# Mutating an antibody Fv against a Hahella DUF413 domain-containing protein

The target, a DUF413 domain-containing protein from Hahella: MNQKDFASSKVFYDNKNFPRGFARSGIFARKEAELIERNGFAYQELTNGNREPSTDAETRFVKVMNGEEPIQTEHEKVWLKYLKHIGTRRVAYTTGMAFAMSDMSDSTDLDTD

The starting Fv, with heavy (HC) and light (LC) chains each numbered sequentially: VH: QVQLVQSGAEVKKPGSSVKVSCKASGGKFHGINASWVRQAPGQGLEYLGYIIGNLELQNYNEKFKGRVTITADKSTSTAYMELSSLRSEDTAVYYCARVRIIGTGFGLQMDVWGQGTMVTVSS VL: DVVMTQSPLSLPVTLGQPASISCRSSQSLQDDDGDTYLNWFQQRPGQSPRRLIYKASNRASGVPDRFSGSGSGTDFTLKISRVEAEDVGVYYCMQSLEDPHTFGQGTKLEIK

Modelled complex:
């Protein structure tokens, strides 16, 4: 709705973790994939501090990424879902398969609400 | 503006466990993203592990695997670190620090540190 | 584990003079997007550590502009343009690109 919120200069891809794209991953619904593709570069820049938030929605988003606010918006939900998937894979790689495989089986729906 | 307040100093016997708390204040009521670091007397800093509370993900320094457990209680905005099977070389100040989520790395920008908790392990 | 090596480990400095602390990593700290996960912390006597620099060169909020970070790849430097009495303490570099996160040994800055 708000065109200025999470404006991104380019389409977001992650060919390393999602070589077939987000929509074909089995992780994201079509609307979620479209949201990440359209806004994911902005989400990434806000999360890593390369961009300062310039709207209220962006300011809140950064606070959620820092654990200071509860998850509420679709921007926050989809980006945290992405981060959980990547983080679960990283932990699995470093700690062994058995523990991480248990977490992966439940990680596709971290917080739908 | 955010402050991290840790539980008080502890004196423990070898073989026992210690659980240090770290409470965030300044308006938070969900998920704590925290890292734990210790410092033995006169020594440098040593990383123990982290928790990303909103993602229910933990990672531990392999050196401490099996003895360190890091948890978070979202309802109280409190992170915990428990170290078991204590030894005299575990005598140190234990710090918590708030961390930012960084994309693929989950790297640490430890932006706020707690005051530290002295844990002394002696017979 | 990524090894972080600081030099010098002890740095006596005259008030008002510049100081420079080196940190070297055993592997590149740059990610695929070009960001560098090298951090600097200050620990004043009797205090907890305080963030000075993140991502190699970004000064944290509230840190005086006499502090600066530079470097890339594996070689990094923290500079203090003019040392003040309040700058006494131990300085640590830390990498946060790879697990486990690792610190340098520390550099103790003292006033001569």
């Amino acid at each position: 709705m708000n065109q200025k919120d999470f404006a991104s200069s380019k389409v977001f891809y992650d060919n390393k973790n999602f070589p077939r794209g987000f929509a074909r991953s089995g992780i994201f619904a079509r609307k979620e994939a479209e949201l990440i593709e359209r806004n994911g570069f902005a989400y990434q820049e806000l999360t890593n501090g390369n961009r300062e938030p310039s709207t209220d929605a962006e300011t809140r988003f950064v606070k959620v990424m820092n654990g200071e606010e509860p998850i509420q918006t679709e921007h926050e939900k989809v980006w945290l879902k992405y981060l959980k998937h990547i983080g679960t894979r990283r932990v699995a790689y470093t700690t062994g398969m058995a523990f991480a495989m248990s977490d992966m089986s439940d990680s596709t729906d971290l917080d739908t609400d | 503006q955010v402050q991290l307040v840790q539980s008080g100093a502890e004196v423990k016997k070898p073989g026992s466990s210690v659980k240090v708390s770290c409470k965030a204040s300044g308006g938070k009521f969900h998920g704590i993203n925290a890292s734990w670091v210790r410092q033995a007397p006169g020594q440098g800093l040593e990383y123990l592990g982290y928790i990303i509370g909103n993602l229910e993900l933990q990672n531990y320094n392999e050196k401490f695997k099996g003895r360190v457990t890091i948890t978070a209680d979202k309802s109280t905005s409190t992170a915990y670190m428990e170290l078991s099977s204590l030894r005299s070389e575990d005598t140190a100040v234990y710090y918590c620090a708030r961390v930012r989520i960084i994309g693929t790395g989950f790297g640490l920008q430890m932006d706020v540190w707690g005051q530290g908790t002295m844990v002394t392990v002696s017979s | 584990d990524v090894v972080m090596t600081q030099s010098p480990l002890s740095l006596p400095v005259t008030l008002g003079q510049p100081a420079s602390i080196s940190c070297r990593s055993s592997q590149s700290l740059q990610d695929d997007d070009g960001d560098t996960y090298l951090n600097w912390f200050q620990q004043r006597p009797g205090q907890s550590p305080r963030r000075l620099i993140y991502k190699a060169s970004n000064r944290a909020s509230g840190v005086p502009d006499r502090f600066s970070g530079s470097g890339s790849g594996t070689d990094f430097t923290l500079k203090i343009s003019r040392v003040e009495a309040e700058d006494v303490g131990v300085y640590y570099c830390m990498q946060s690109l790879e697990d486990p996160h690792t610190f340098g040994q520390g550099t103790k800055l003292e006033i001569k």

All structures and binding outcomes here come from prediction rather than measurement.

## HC F29Y

Say we engineer HC F29Y into the binder: is the prediction a gain, a loss or no real change? No real change. HC Phe29 has no steady target contact, whereas tyrosine rests against target Glu68 and Glu69. HC His30 meanwhile leaves target Pro70, perhaps cancelling any benefit. The starting design remains the incumbent.

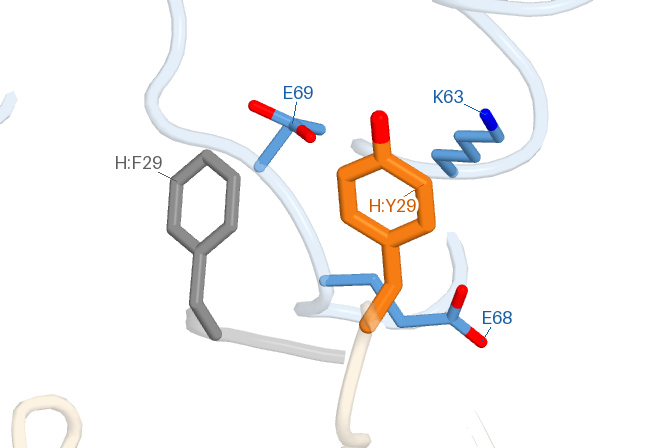
HC F29Y near target Lys63, Glu68 and Glu69, with the old binder overlaid on the new pose (old side chain gray, new orange, target blue). Each close-up shows one of several predicted models, with close polar atoms joined by dashes; the discussion ignores those that don't recur across predictions.

## HC N54S

Is the HC N54S candidate predicted to improve on the incumbent? No, they are roughly equal, so the incumbent stays. HC Asn54 hydrogen-bonds to the backbone of target Val64, while the shorter serine finds no lasting partner. That bond apparently contributes little.

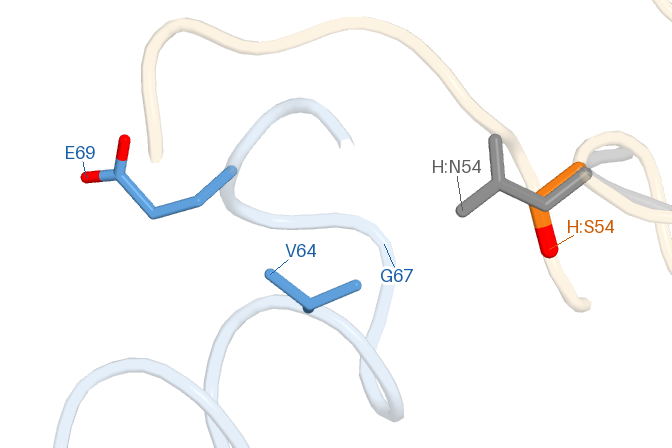
HC N54S with target Val64, Gly67 and Glu69.

## HC H30S/G31E

Which is modelled to bind more tightly, HC H30S/G31E or the incumbent? Neither; they look equivalent, and the pair is dropped. HC Ser30 keeps histidine's packing against target Pro70 and adds a backbone-to-backbone hydrogen bond with Gly67. HC Glu31, like glycine, only grazes target Gly67. Possibly offsetting the new bond, HC Ile101 loses target Thr47 and HC Phe106 loses target Leu83.

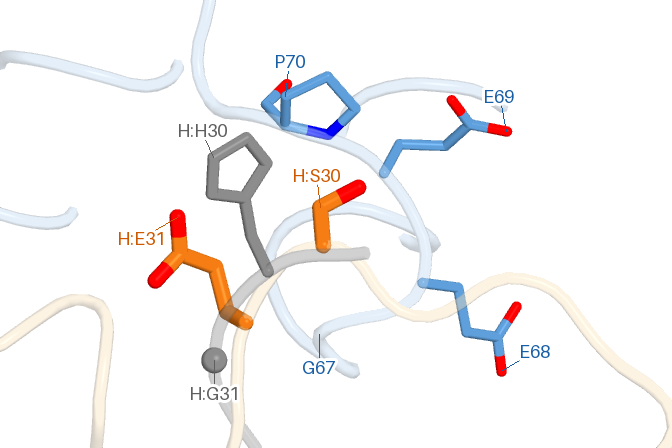
HC H30S/G31E with target Gly67, Glu68, Glu69 and Pro70.

## HC N54V/T104A

Would HC N54V/T104A strengthen the predicted grip? Yes, and this candidate becomes the incumbent. HC Val54 trades asparagine's bond to target Val64 for packing against Leu80, a natural hydrophobic match. HC Ala104 only brushes target Ile86, where threonine packs, and LC Asp33 loses its hydrogen bond to target Gln44. The valine is a plausible source of the gain, but neither mutation is tested alone.

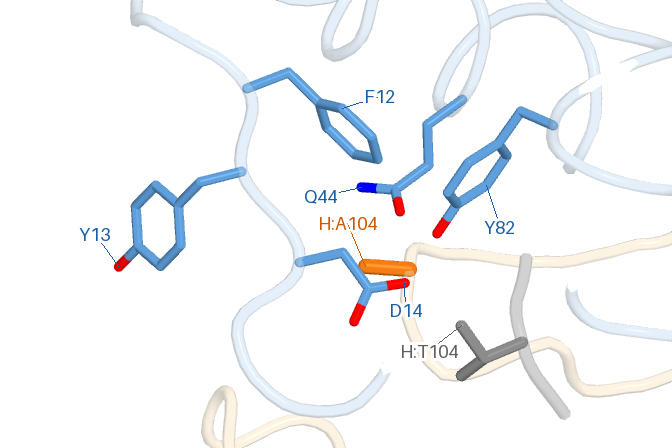
HC T104A near target Phe12, Asp14 and Tyr82, with the old binder overlaid on the new pose.

## HC H30Y/I102H

If the incumbent acquires HC H30Y/I102H, which way does predicted binding move? Upward, so both mutations carry forward. HC Tyr30 keeps histidine's backbone bond to target Gly67 and its packing on Glu69 and Pro70, and the larger ring also reaches Glu68. HC His102 lies against target Asn48 as isoleucine does, while HC Ala104 picks up target Tyr82. Broader coverage of the target loop may help, though the pair shares the credit.

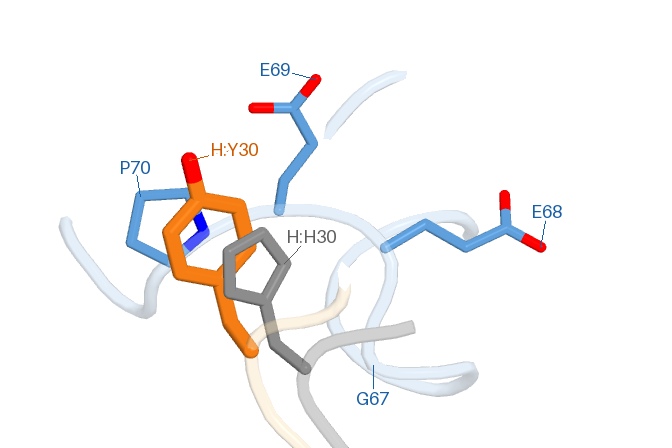
HC H30Y with target Gly67, Glu68, Glu69 and Pro70.

## HC N33F/Q58L

If we swap in HC N33F/Q58L, is the binder expected to hold on any differently? Yes, far more weakly, and the incumbent stands. HC Phe33 meets target Asn66 and Gly67, but its ring cannot replace asparagine's hydrogen bond to the Met65 backbone. HC position 58 hardly touches target Val91 either way. Losses spread further: HC Phe29, Leu55 and Asn59 give up interactions with target Glu68, Lys84 and Val91, respectively. The bulky ring may be unsettling the fit.

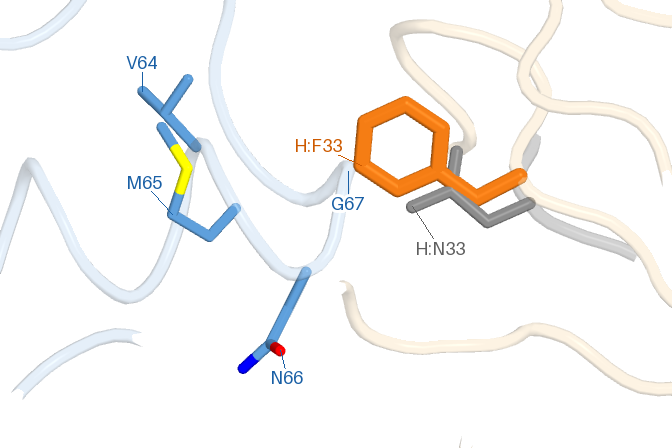
HC N33F with target Val64, Met65, Asn66 and Gly67.

## HC Q58F/G103N

Say we introduce HC Q58F/G103N: gain, loss or no change in computed binding? A loss, so the pair is discarded. HC Phe58, like glutamine, only skims target Val91. HC Gly103 sits lightly by target Thr47 and Asn48, whereas asparagine hydrogen-bonds to Gln44. HC Glu56 gains a salt bridge to target Lys84, but HC Ala104 leaves target Tyr82 and LC Asp99 leaves target Thr94. These trades do not clearly explain the decline.

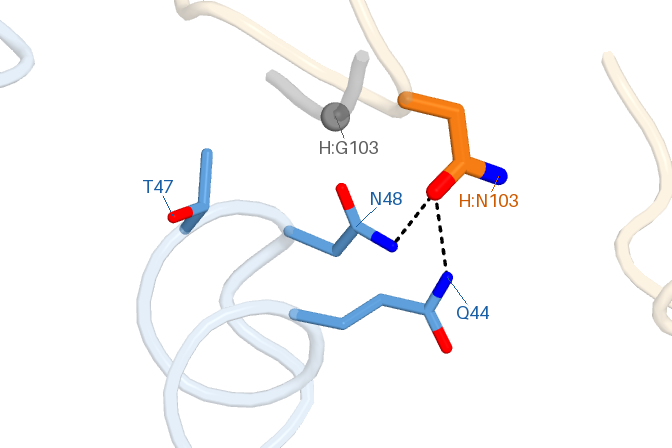
HC G103N with target Gln44, Thr47 and Asn48.

## HC Y30D/R100S

Is HC Y30D/R100S predicted to be an improvement? No, a step backward that is not kept. HC Asp30 gives up tyrosine's backbone bond and packing along target Gly67 to Pro70, and its negative charge probably suits the two glutamates there poorly. HC Ser100 hydrogen-bonds to target Asn66, where arginine packs. HC Ile101 and His102 also shift from target Thr47 and Asn48 to Met65 and Val62, so either mutation could be responsible.

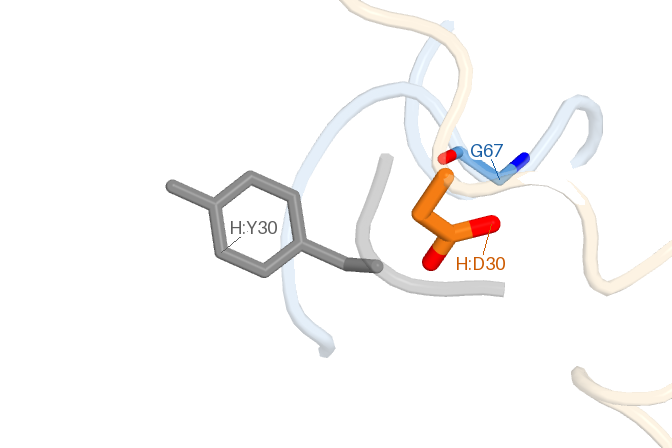
HC Y30D near target Gly67, with the old binder overlaid on the new pose.

## HC R98H/F106N

Compare HC R98H/F106N with the incumbent: which is predicted to bind more tightly? The incumbent, by far. HC Arg98 forms a salt bridge with target Glu68, and HC Phe106 covers target Leu83 and Gly87. A mostly neutral histidine and a small polar asparagine seem poor substitutes, but the candidate cannot be placed reliably on the target, so its contacts are unknown.

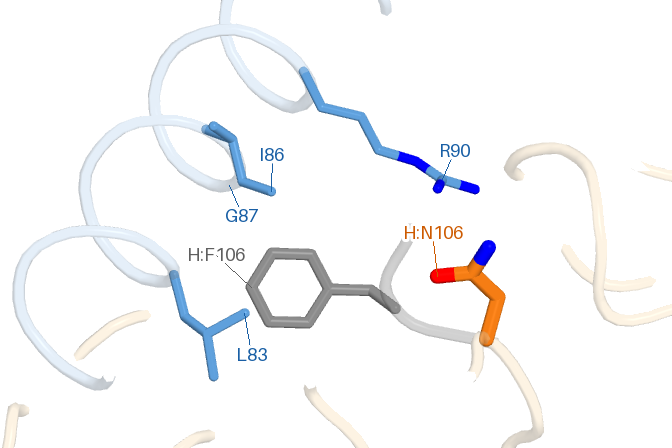
HC F106N overlaid on the earlier design's pose, with target Leu83, Ile86, Gly87 and Arg90.

## HC A34V/A104T

Does HC A34V/A104T change the modelled hold on the target? Yes, it holds on better and becomes the incumbent. HC position 34 makes no steady target contact with either side chain, so any effect is presumably indirect. HC Thr104 nestles against target Phe12, whereas alanine meets Tyr82. Both removing and restoring this threonine accompany gains, so its own contribution is unresolved.

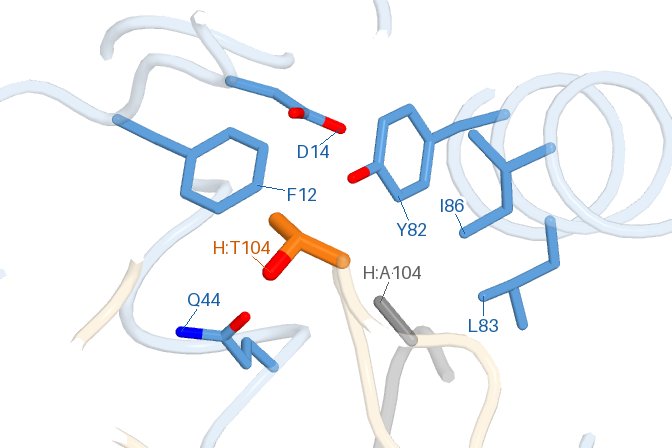
HC A104T with target Phe12, Asp14, Tyr82 and Ile86.

## HC K28T/G107R

Would HC K28T/G107R tighten the predicted grip? No, it weakens it, and the incumbent stays. HC position 28 remains at the fringe of target Gly67 and Glu68. HC Gly107 barely meets target Arg90, but arginine puts a second positive charge beside it. The backbones of LC Ser96 and Leu97 lose their bonds to target Arg90, suggesting repulsion that outweighs a new bond from HC Arg100 to target Leu46.

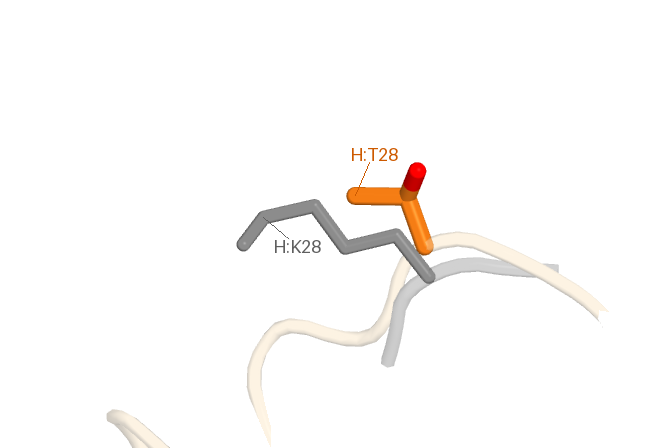
HC K28T, with no target residue near enough to draw.

## HC G103A

If the incumbent acquires HC G103A, where does computed binding go? Downward, so glycine stays. Alanine firms up glycine's faint contacts with target Gln44 and Trp79, and its backbone bonds to Asn48. However, HC Thr104 loses target Phe12, and HC Phe106 loses target Ile86 and its bond to Arg90. Even a methyl group seems to displace this loop, consistent with the asparagine candidate.

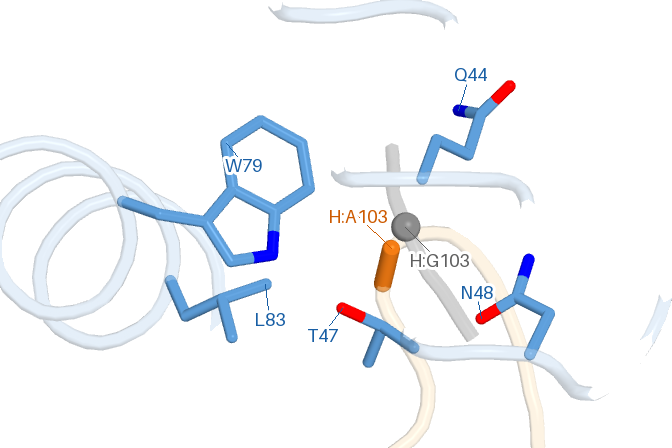
HC G103A with target Gln44, Asn48 and Trp79.

## LC L97F

Say we build in LC L97F: a predicted gain, loss or neither? A gain, giving a new incumbent. Leucine and phenylalanine both bond to target Arg90 through their backbone, so direct contacts do not explain it. LC Tyr54 gains a hydrogen bond to the backbone of target Gly49, perhaps reflecting a subtle repositioning.

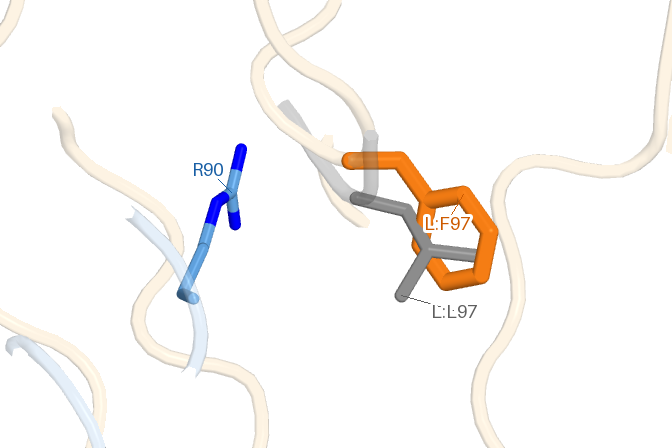
LC L97F with target Arg90.

## HC G31D

Is HC G31D expected to improve on the incumbent? No, it is a step backward and is dropped. Glycine only brushes target Asn66 and Gly67, while aspartate forms a backbone-to-backbone bond with Gly67. HC Val54 regains target Leu80, but HC Thr104 loses target Asp14. The cause is unclear, since glutamate here is tolerated in an earlier pair.

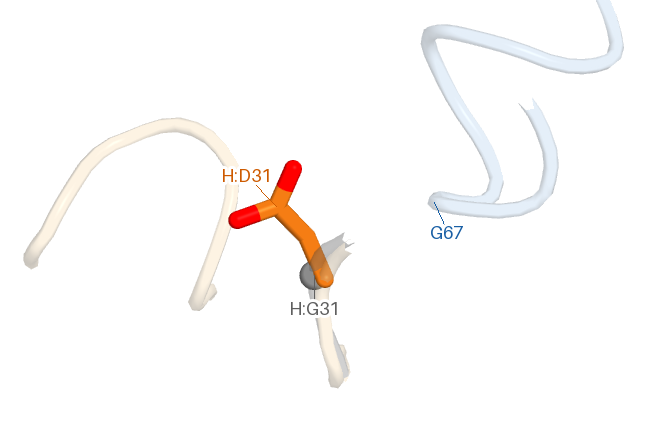
HC G31D with target Gly67.

## HC F29Y/Y30H

Which has the tighter predicted binding, HC F29Y/Y30H or the incumbent? The incumbent, by a wide margin. Either ring at HC position 29 rests on target Glu68. HC His30 keeps target Glu69 and Pro70 but loses tyrosine's Glu68 contact and Gly67 bond. Hydrogen bonds to target Asn48, Gly49 and Asn50 also disappear. HC F29Y alone is neutral in the starting design, which points tentatively to the loss of HC Tyr30.

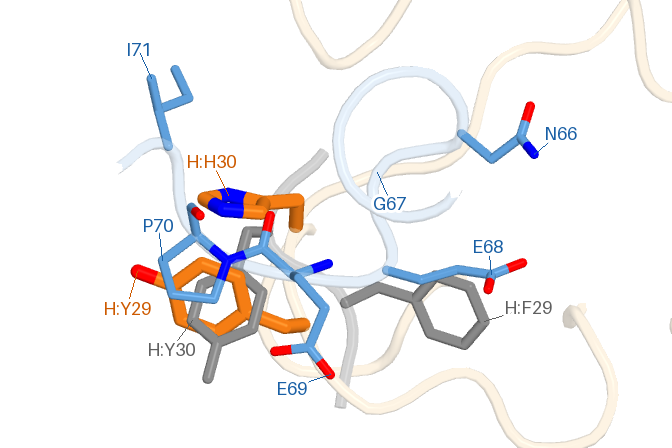
HC F29Y/Y30H with target Asn66 through Ile71.

## What the predictions favor

The best design carries HC H30Y/A34V/N54V/I102H and LC L97F. Its modelled interface is confident, and it is predicted to bind far better than the start.

Its sequence: VH: QVQLVQSGAEVKKPGSSVKVSCKASGGKFYGINVSWVRQAPGQGLEYLGYIIGVLELQNYNEKFKGRVTITADKSTSTAYMELSSLRSEDTAVYYCARVRIHGTGFGLQMDVWGQGTMVTVSS VL: DVVMTQSPLSLPVTLGQPASISCRSSQSLQDDDGDTYLNWFQQRPGQSPRRLIYKASNRASGVPDRFSGSGSGTDFTLKISRVEAEDVGVYYCMQSFEDPHTFGQGTKLEIK

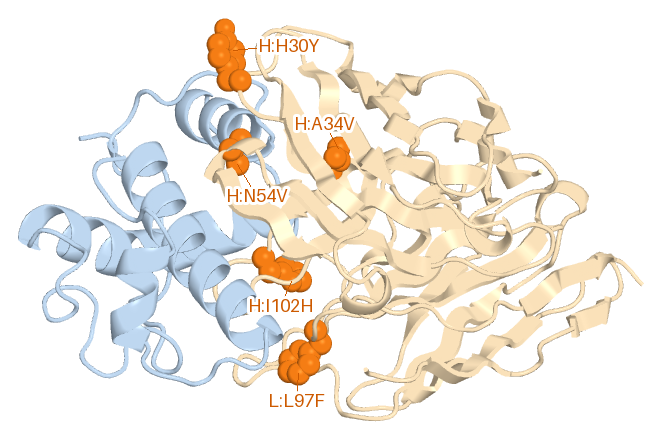
The final complex, with the target pale blue, the binder pale orange and side chains that differ from the start as orange spheres.

Along the target's Met65 to Pro70 stretch, the predictions favor aromatic rings at HC positions 29 and 30, especially Tyr30, supported by hydrogen-bonding HC Asn33 and positively charged HC Arg98. The target helix bearing Leu80, Leu83 and Gly87 suits hydrophobic HC Leu55, Leu57, Ile101 and Phe106.

Target Arg90 takes a salt bridge from LC Asp99 and backbone bonds from HC Gly105, HC Phe106, LC Ser96 and LC Phe97. Polar HC Gln109 and LC Tyr54, Lys55 and Asn58 hold target Asn48 to Asn50.

The predictions disfavor alanine at HC 103 and aspartate at HC 31, preferring glycine at both. Paired mutations also argue, less directly, against bulk at HC 33, negative charge at HC 30, positive charge at HC 107, and giving up HC Arg98 and Phe106. A new contact seems worth little when it dislodges established ones.